# Side-chain swaps in a minibinder against a Burkholderia Aha1-like protein

The target is the Activator of Hsp90 ATPase homologue 1/2-like C-terminal domain-containing protein from Burkholderia.

Target sequence: MADPAYVYVTYIASTPERVFDALTNAELTKEYWCRHRNASPDWKPGSRWEHQDYDDPRTVDLVGDVIENDSPSRLVISWRFPTGSEDTRVTFAVEPFMDDAVRLTVKHENLVPDSDMDRGIRMGWPVVLSSLKTLLETGRPLAMTARRWHGDVEKK

Starting binder: EEIILSDRYLEYKGQRFYVSREVVEALKRGDIEEAFAFFKSLFQYFMLKSIITRYLAKGRKIRIRR

Here is the predicted structure of the unmutated complex.
């Protein structure tokens, strides 16, 4: 079976350095990523990373390893449930586009089709990445990701 | 495989998903919509909502451990 991938592309009125910083800097991710952070000791290849509640780092939803870091252009990490065996890969490609924008490409690979990870990330990436774009362009994230997630938001 | 509900987590296919007390209590009452409202993580929300919704659509019940 072909190795399935998810690809999300967006264009952001910002700089590569600001976009890349927003992926790893806890003070930014807490703003647009539902008060969560991506934590790593140094973000160097071989180091671990975790997706943690910002206020309670023992609450970890996702884990992985840093595979590549070529700041500000490229970050590659593995991505799995903390107790699961499914190990997927995420590539963030950050490229200058024309004079006034950055093209951010998020590629998520090694997904088992219709797995819980596959379904979850296909819903989650558009929400969080749209909020990242809004934050960098306006100074404020989308309201629905500005605080810890609350399921009532979808009902409206 | 079954979804097993404990005091602090859901277990499904060998994976534990730690959730708040509010989520656990809502699930014990069968109040699925209220449980979904209490998830705090965006990715956990979409993953667990999908898991629970598809599981229940098959006519299965969440097993509650004491």
């Amino acid at each position: 079976m072909a190795d399935p991938a998810y690809v999300y592309v967006t264009y952001i009125a910002s700089t590569p350095e600001r976009v890349f910083d927003a992926l790893t800097n806890a003070e930014l991710t807490k703003e647009y990523w539902c008060r969560h952070r991506n934590a790593s000791p140094d973000w160097k290849p071989g180091s671990r990373w975790e997706h943690q509640d910002y206020d309670d780092p023992r609450t970890v939803d996702l884990v992985g390893d840093v595979i590549e870091n070529d700041s500000p252009s490229r970050l590659v990490i593995s991505w799995r449930f903390p107790t699961g065996s499914e190990d997927t890969r995420v590539t963030f490609a950050v490229e200058p586009f024309m004079d006034d924008a950055v093209r951010l490409t998020v590629k998520h690979e090694n997904l088992v089709p219709d797995s819980d990870m596959d379904r979850g990330i296909r819903m989650g990436w558009p929400v969080v990445l749209s909020s990242l774009k809004t934050l960098l362009e306006t100074g404020r994230p989308l309201a629905m990701t500005a605080r810890r997630w609350h399921g009532d938001v979808e009902k409206k | 495989e079954e979804i097993i509900l404990s005091d602090r987590y859901l277990e499904y296919k060998g994976q534990r998903f730690y959730v708040s007390r509010e989520v656990v209590e809502a699930l014990k009452r069968g109040d699925i919509e209220e449980a979904f409202a209490f998830f705090k993580s965006l990715f956990q929300y979409f993953m667990l909502k999908s898991i629970i919704t598809r599981y229940l659509a098959k006519g299965r019940k969440i097993r509650i451990r004491r």

Nothing here was measured at the bench: all structures and binding effects are computational predictions.

## Helix 3 and neighbouring helix 2

The first variant is Q44M, in binder helix 3, where the glutamine only grazes target D61. After the swap, the binder is predicted to hold on more tightly than the starting design. M44 rests against target D61 and F81, probably because its flexible, nonpolar chain suits the aromatic ring. This variant becomes the baseline.

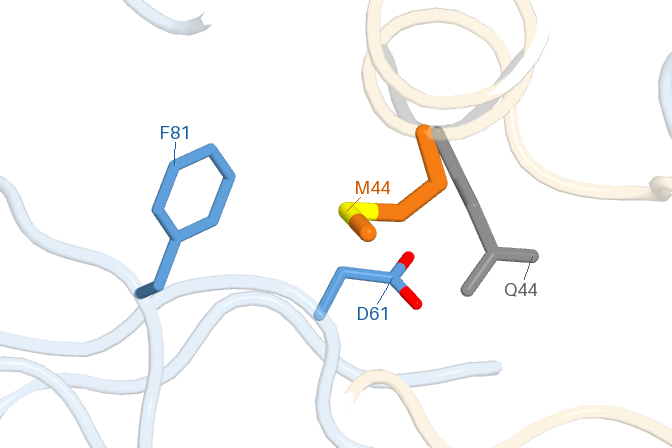
Q44M beside target D61 and F81, with the old side chain gray, the new one orange and target residues blue. These views use one predicted model apiece and draw its polar contacts as dashes; the discussion ignores those that don't recur across predictions.

Consider M47L, a turn further along, where methionine contacts target F81, M117 and G120. Predicted affinity falls relative to the baseline. Leucine touches target F81 and D116 but loses M117 and G120, while binder M44 leaves F81. The branched chain may fit less well in this setting, and M47 stays.

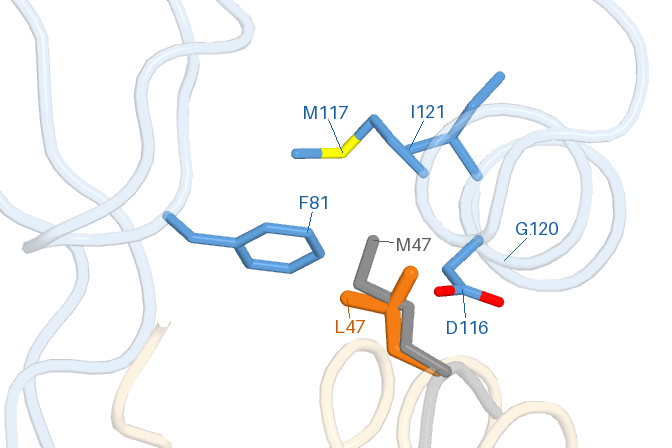
M47L with target F81, D116, M117, G120 and I121.

A37K replaces a helix 2 alanine that brushes target H150 and G151. The computed effect is negligible. Lysine brushes the same residues and finds no charged partner, so the baseline is unchanged.

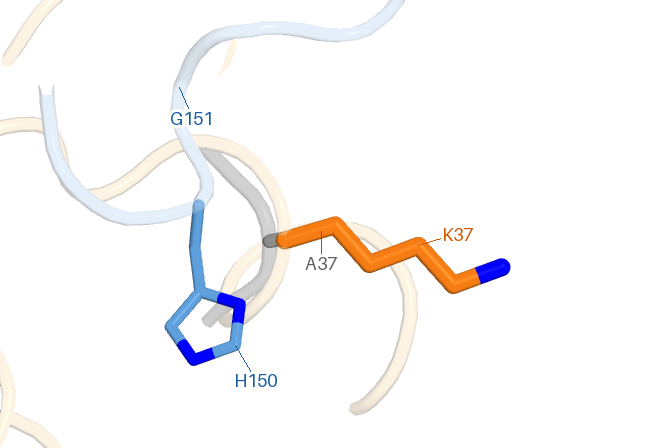
A37K near target H150 and G151.

## Helix 3 and its surroundings

K13D/F46N changes a loop lysine with no lasting target contact and a helix 3 phenylalanine lying against target M123 and G124. The model estimates greatly diminished binding and cannot place the binder reliably. Glycine leaves room for a flat ring, which small, polar asparagine would cover poorly, though K13D may contribute too.

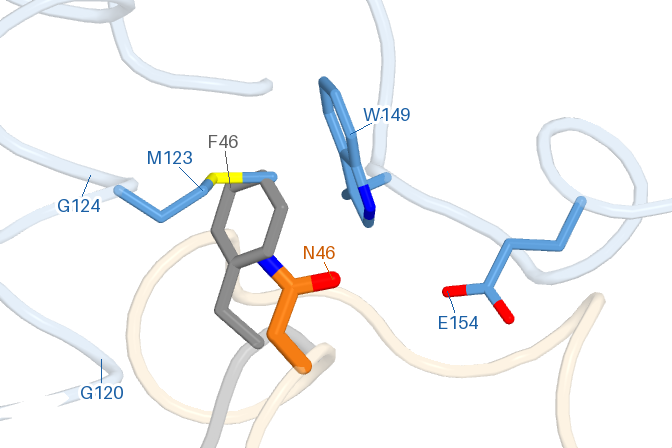
F46N with target G120, M123 and G124.

In S41Q/Y45F, the binder's loop serine touches target H36 and hydrogen-bonds to D61, while its helix 3 tyrosine contacts target W149, G151 and E154, hydrogen-bonding to the last. The variant is predicted to hold on far more loosely, with no dependable bound arrangement. Glutamine may be too long, and phenylalanine lacks the bonding hydroxyl. Either could be responsible.

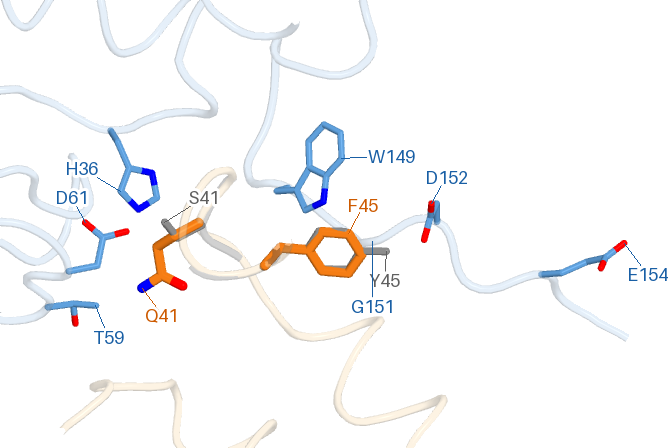
S41Q/Y45F with target H36, D61, W149, G151 and E154.

Take E33K/M47A. In helix 2, E33 forms a salt bridge with target K155, while M47 contacts target F81, M117 and G120. Modelled affinity is lowered. K33 loses the bridge and A47 keeps only F81, losses that new contacts from binder R16 and S50 apparently do not offset. M47 and E33 stay.

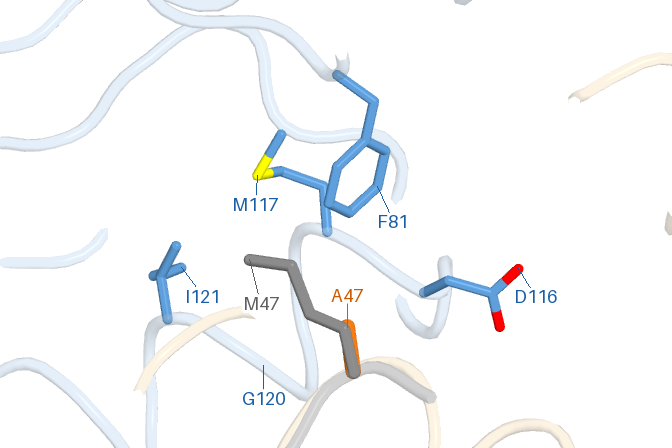
M47A with target F81, M117 and G120.

F43Y adds a hydroxyl to a helix 3 ring enclosed by target W33, L62, W79, I121, G124, W125 and V128. The predicted verdict is strongly detrimental, and the binder's placement becomes uncertain. This snug, hydrophobic pocket probably offers the hydroxyl neither room nor a partner.

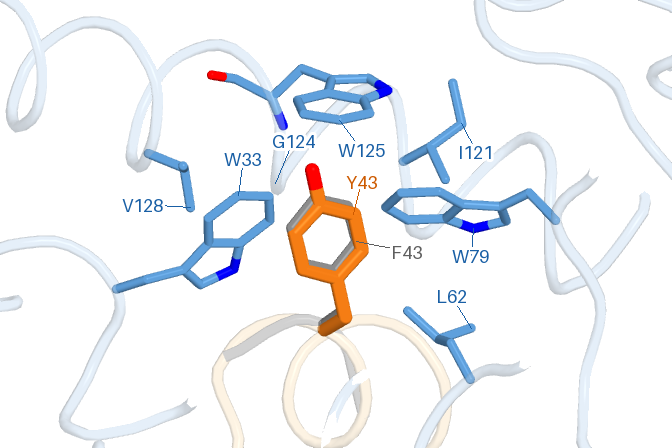
F43Y among target W33, L62, W79, I121, G124, W125 and V128.

## Strand 2 and helix 3

Q15Y replaces a strand 2 glutamine that touches target F81 and hydrogen-bonds to the backbone of G84. The model estimates weaker binding. Tyrosine lies against target F81, T83 and G84 but loses the hydrogen bond, suggesting that added surface does not repay the lost polar contact.

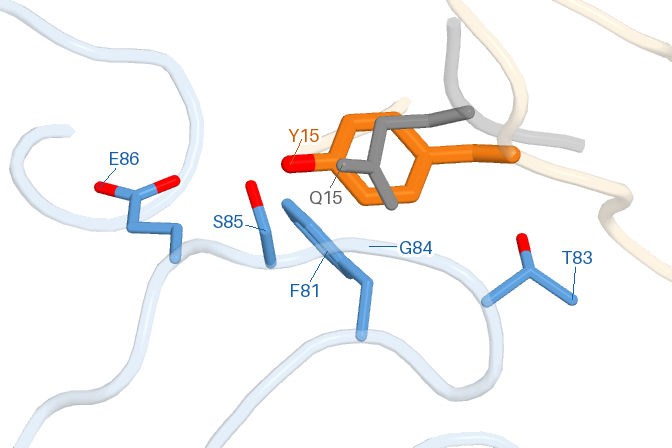
Q15Y with target F81, T83 and G84.

M44N/F46L alters the methionine on target D61 and F81 and the phenylalanine on target M123 and G124. The binder's predicted hold is much looser than the baseline's, and no convincing complex emerges. Both swaps shrink a nonpolar contact, and asparagine adds polarity, but their shares cannot be separated.

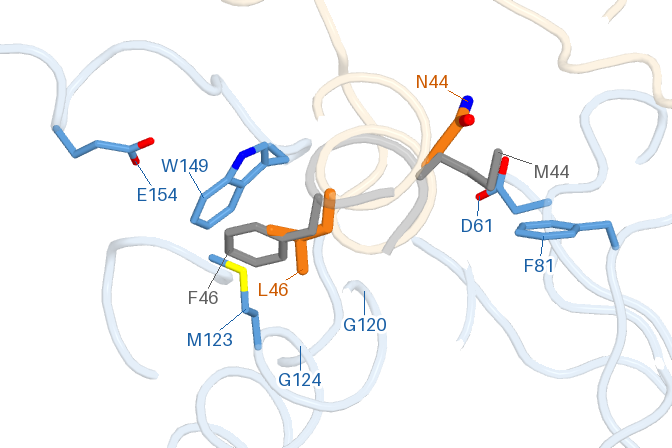
M44N/F46L with target D61, F81, M123 and G124.

Now consider F17Y/M44F. Binder F17, in strand 2, leans on target F81, and M44 on target D61 and F81. Computed affinity drops sharply. Both new residues keep the same partners, although binder L42 trades target V128 for C34 and G124. A rigid ring at 44 might shift the helix, but the contacts do not explain so large a loss.

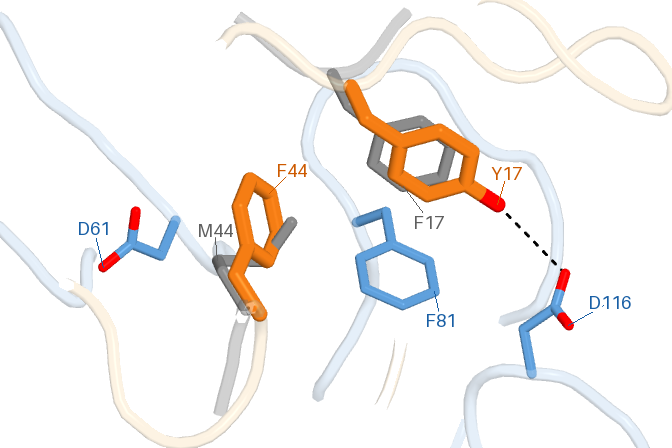
F17Y/M44F with target D61, F81 and D116.

R16S shortens a strand 2 residue whose backbone hydrogen-bonds to target T83. The predicted verdict is inconsequential. Serine keeps the bond and also touches T83, as fits an interaction that needs no particular side chain. The swap is not retained.

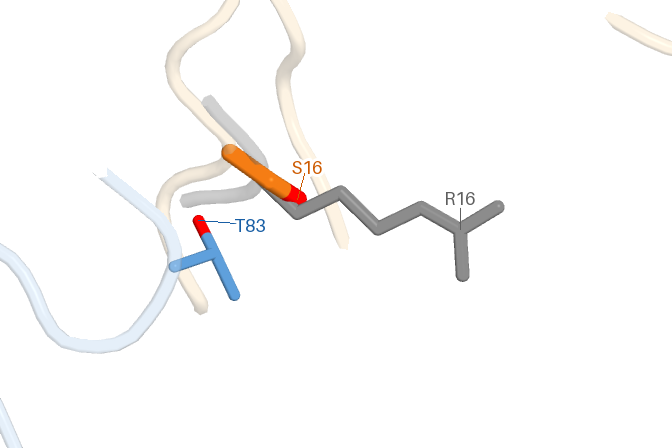
R16S beside target T83.

## The loop before helix 3 and the strands

In K40H/S41R, binder K40 lies along target R148 and shares a backbone hydrogen bond with W149, while S41 contacts target H36 and D61. The model estimates a steep loss of binding and gives no trustworthy placement. Arginine could in principle pair with D61, but its bulk may crowd the site, and histidine may also disturb the loop.

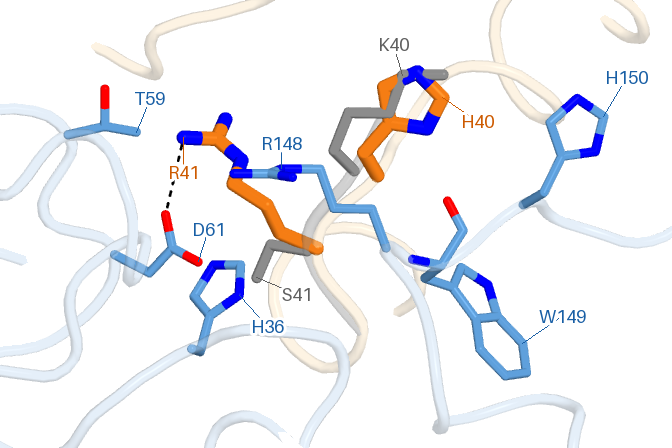
K40H/S41R with target H36, D61, R148 and W149.

K40R/Y45W changes that same lysine and the tyrosine on target W149, G151 and E154. This variant is predicted to hold on far more loosely. R40 preserves the lysine's contacts, whereas W45 keeps W149 and G151 but loses E154. Tryptophan is thus the likelier cause, though it is not tested alone.

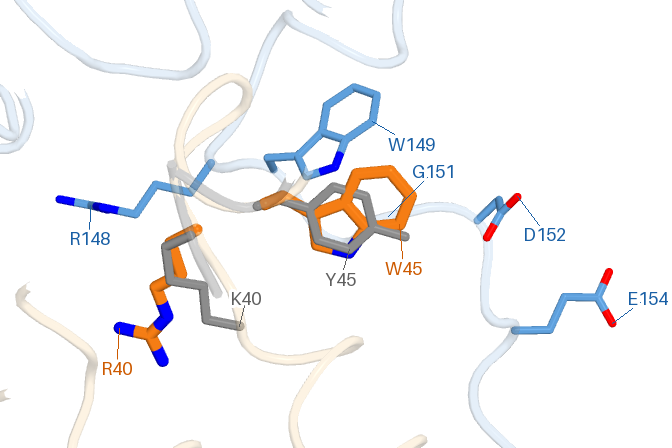
K40R/Y45W with target R148, W149, G151 and E154.

Consider Y12I, in strand 1, where tyrosine only skims target D116. Predicted affinity is lowered. Isoleucine has no lasting target contact, and binder R54 gains a salt bridge to D116, so the contacts offer little explanation. The tyrosine may support the binder's own fold.

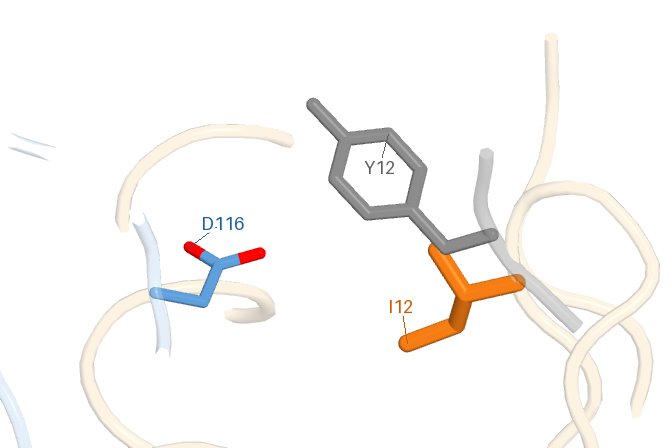
Y12I near target D116.

F17Q/S41D replaces the ring on target F81 and the serine bonded to target D61. The computed verdict is severely detrimental, with the bound position unresolved. Aspartate would bring a negative charge next to D61, and glutamine removes an aromatic contact. Both are plausible costs, and the baseline still carries only Q44M.

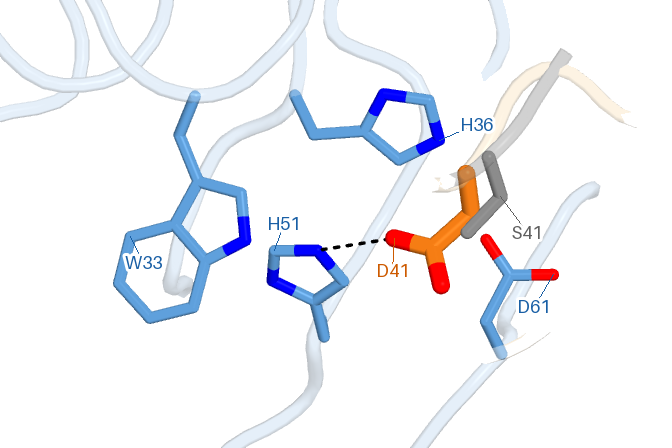
S41D with target W33, H36, H51 and D61.

## Around the end of helix 2

F38G/F39M replaces two binder phenylalanines: F38, in helix 2, has no persistent target contact, and F39, in the following loop, grazes target W149 and H150. The model estimates that binding is boosted. G38 stays clear of the target and M39 only brushes W149, so direct contacts do not explain the gain. The pair may let the loop settle more favorably, and both swaps enter the baseline.

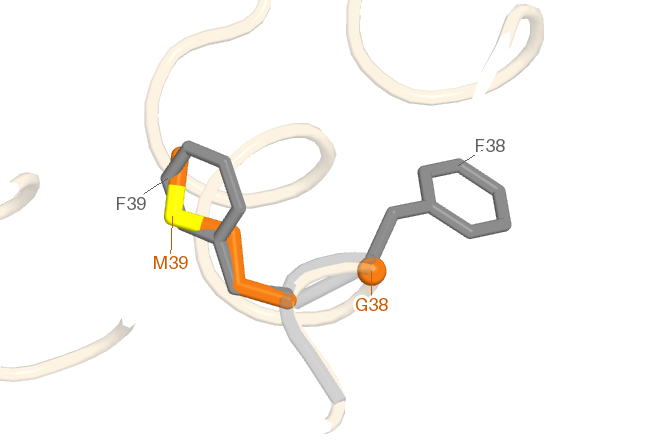
F38G/F39M, with no target residue near enough to be drawn.

A37K/M47L revisits two swaps on this new baseline, where A37 makes no lasting target contact and M47 touches target F81, M117 and G120. The binder is predicted to hold on more tightly. K37 brushes target W149 and H150, and L47 contacts target F81, D116 and, this time, M117. Binder F46 reaches target G120 and S50 hydrogen-bonds to D116, while Q15 and F17 leave target F81.

Singly, on the earlier baseline, A37K was neutral and M47L unfavorable. Their pairing or the changes at 38 and 39 may seat helix 3 differently, so neither gets sole credit. Both are kept.

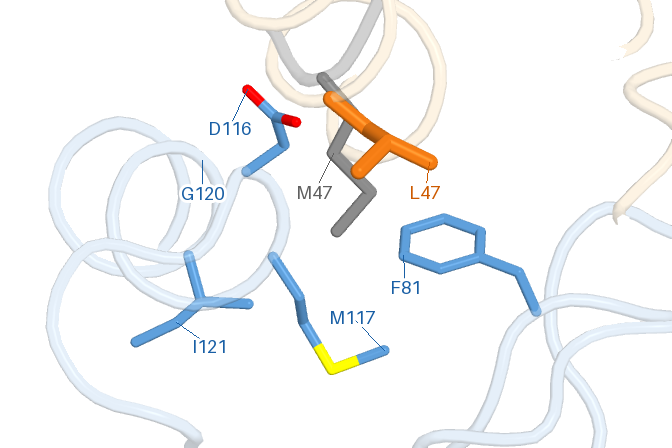
M47L with target F81, D116, M117, G120 and I121.

## What the target wants from a binder

The best design carries A37K/F38G/F39M/Q44M/M47L. It is predicted to bind far better than the start, with a confidently modelled interface.

Final binder: EEIILSDRYLEYKGQRFYVSREVVEALKRGDIEEAFKGMKSLFMYFLLKSIITRYLAKGRKIRIRR

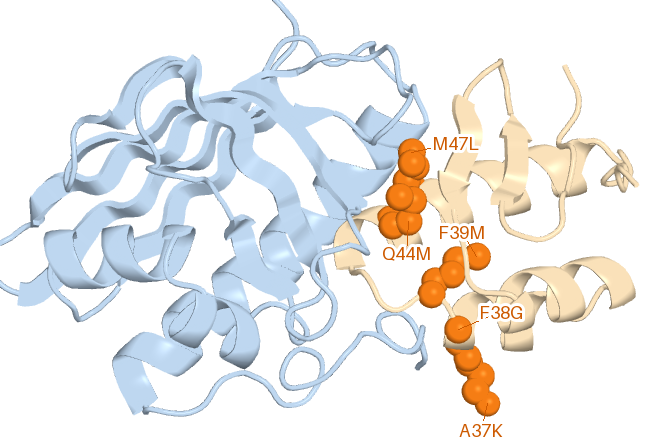
The final complex, with the target pale blue, the binder pale orange and side chains that differ from the start as orange spheres.

The predictions favor a hydrophobic face on binder helix 3. F43 fills the aromatic-lined target pocket, L42 sits by target V127, V128 and W149, and F46 covers target G120, M123 and G124. Flexible, nonpolar methionine at 44 suits target F81. Position 47 appears to need a sizeable aliphatic chain reaching target M117, with the choice of leucine or methionine depending on context.

Around this core, the predictions favor small S41 bonding to target D61, the K40 backbone pairing with target W149, and tyrosine at 45, although its bond to target E154 is absent from the final model. At the rim, binder K49 pairs with target E154, and S50 and R54 engage target D116.

The clearest thing to avoid is a hydroxyl on the ring at 43. Q15Y and Y12I also lower predicted binding. Bulk or charge at 41, smaller residues at 46, and replacements for M44 or Y45 look risky, though that evidence comes from paired swaps. A swap that is unfavorable on one baseline can still belong in a better design once its surroundings change.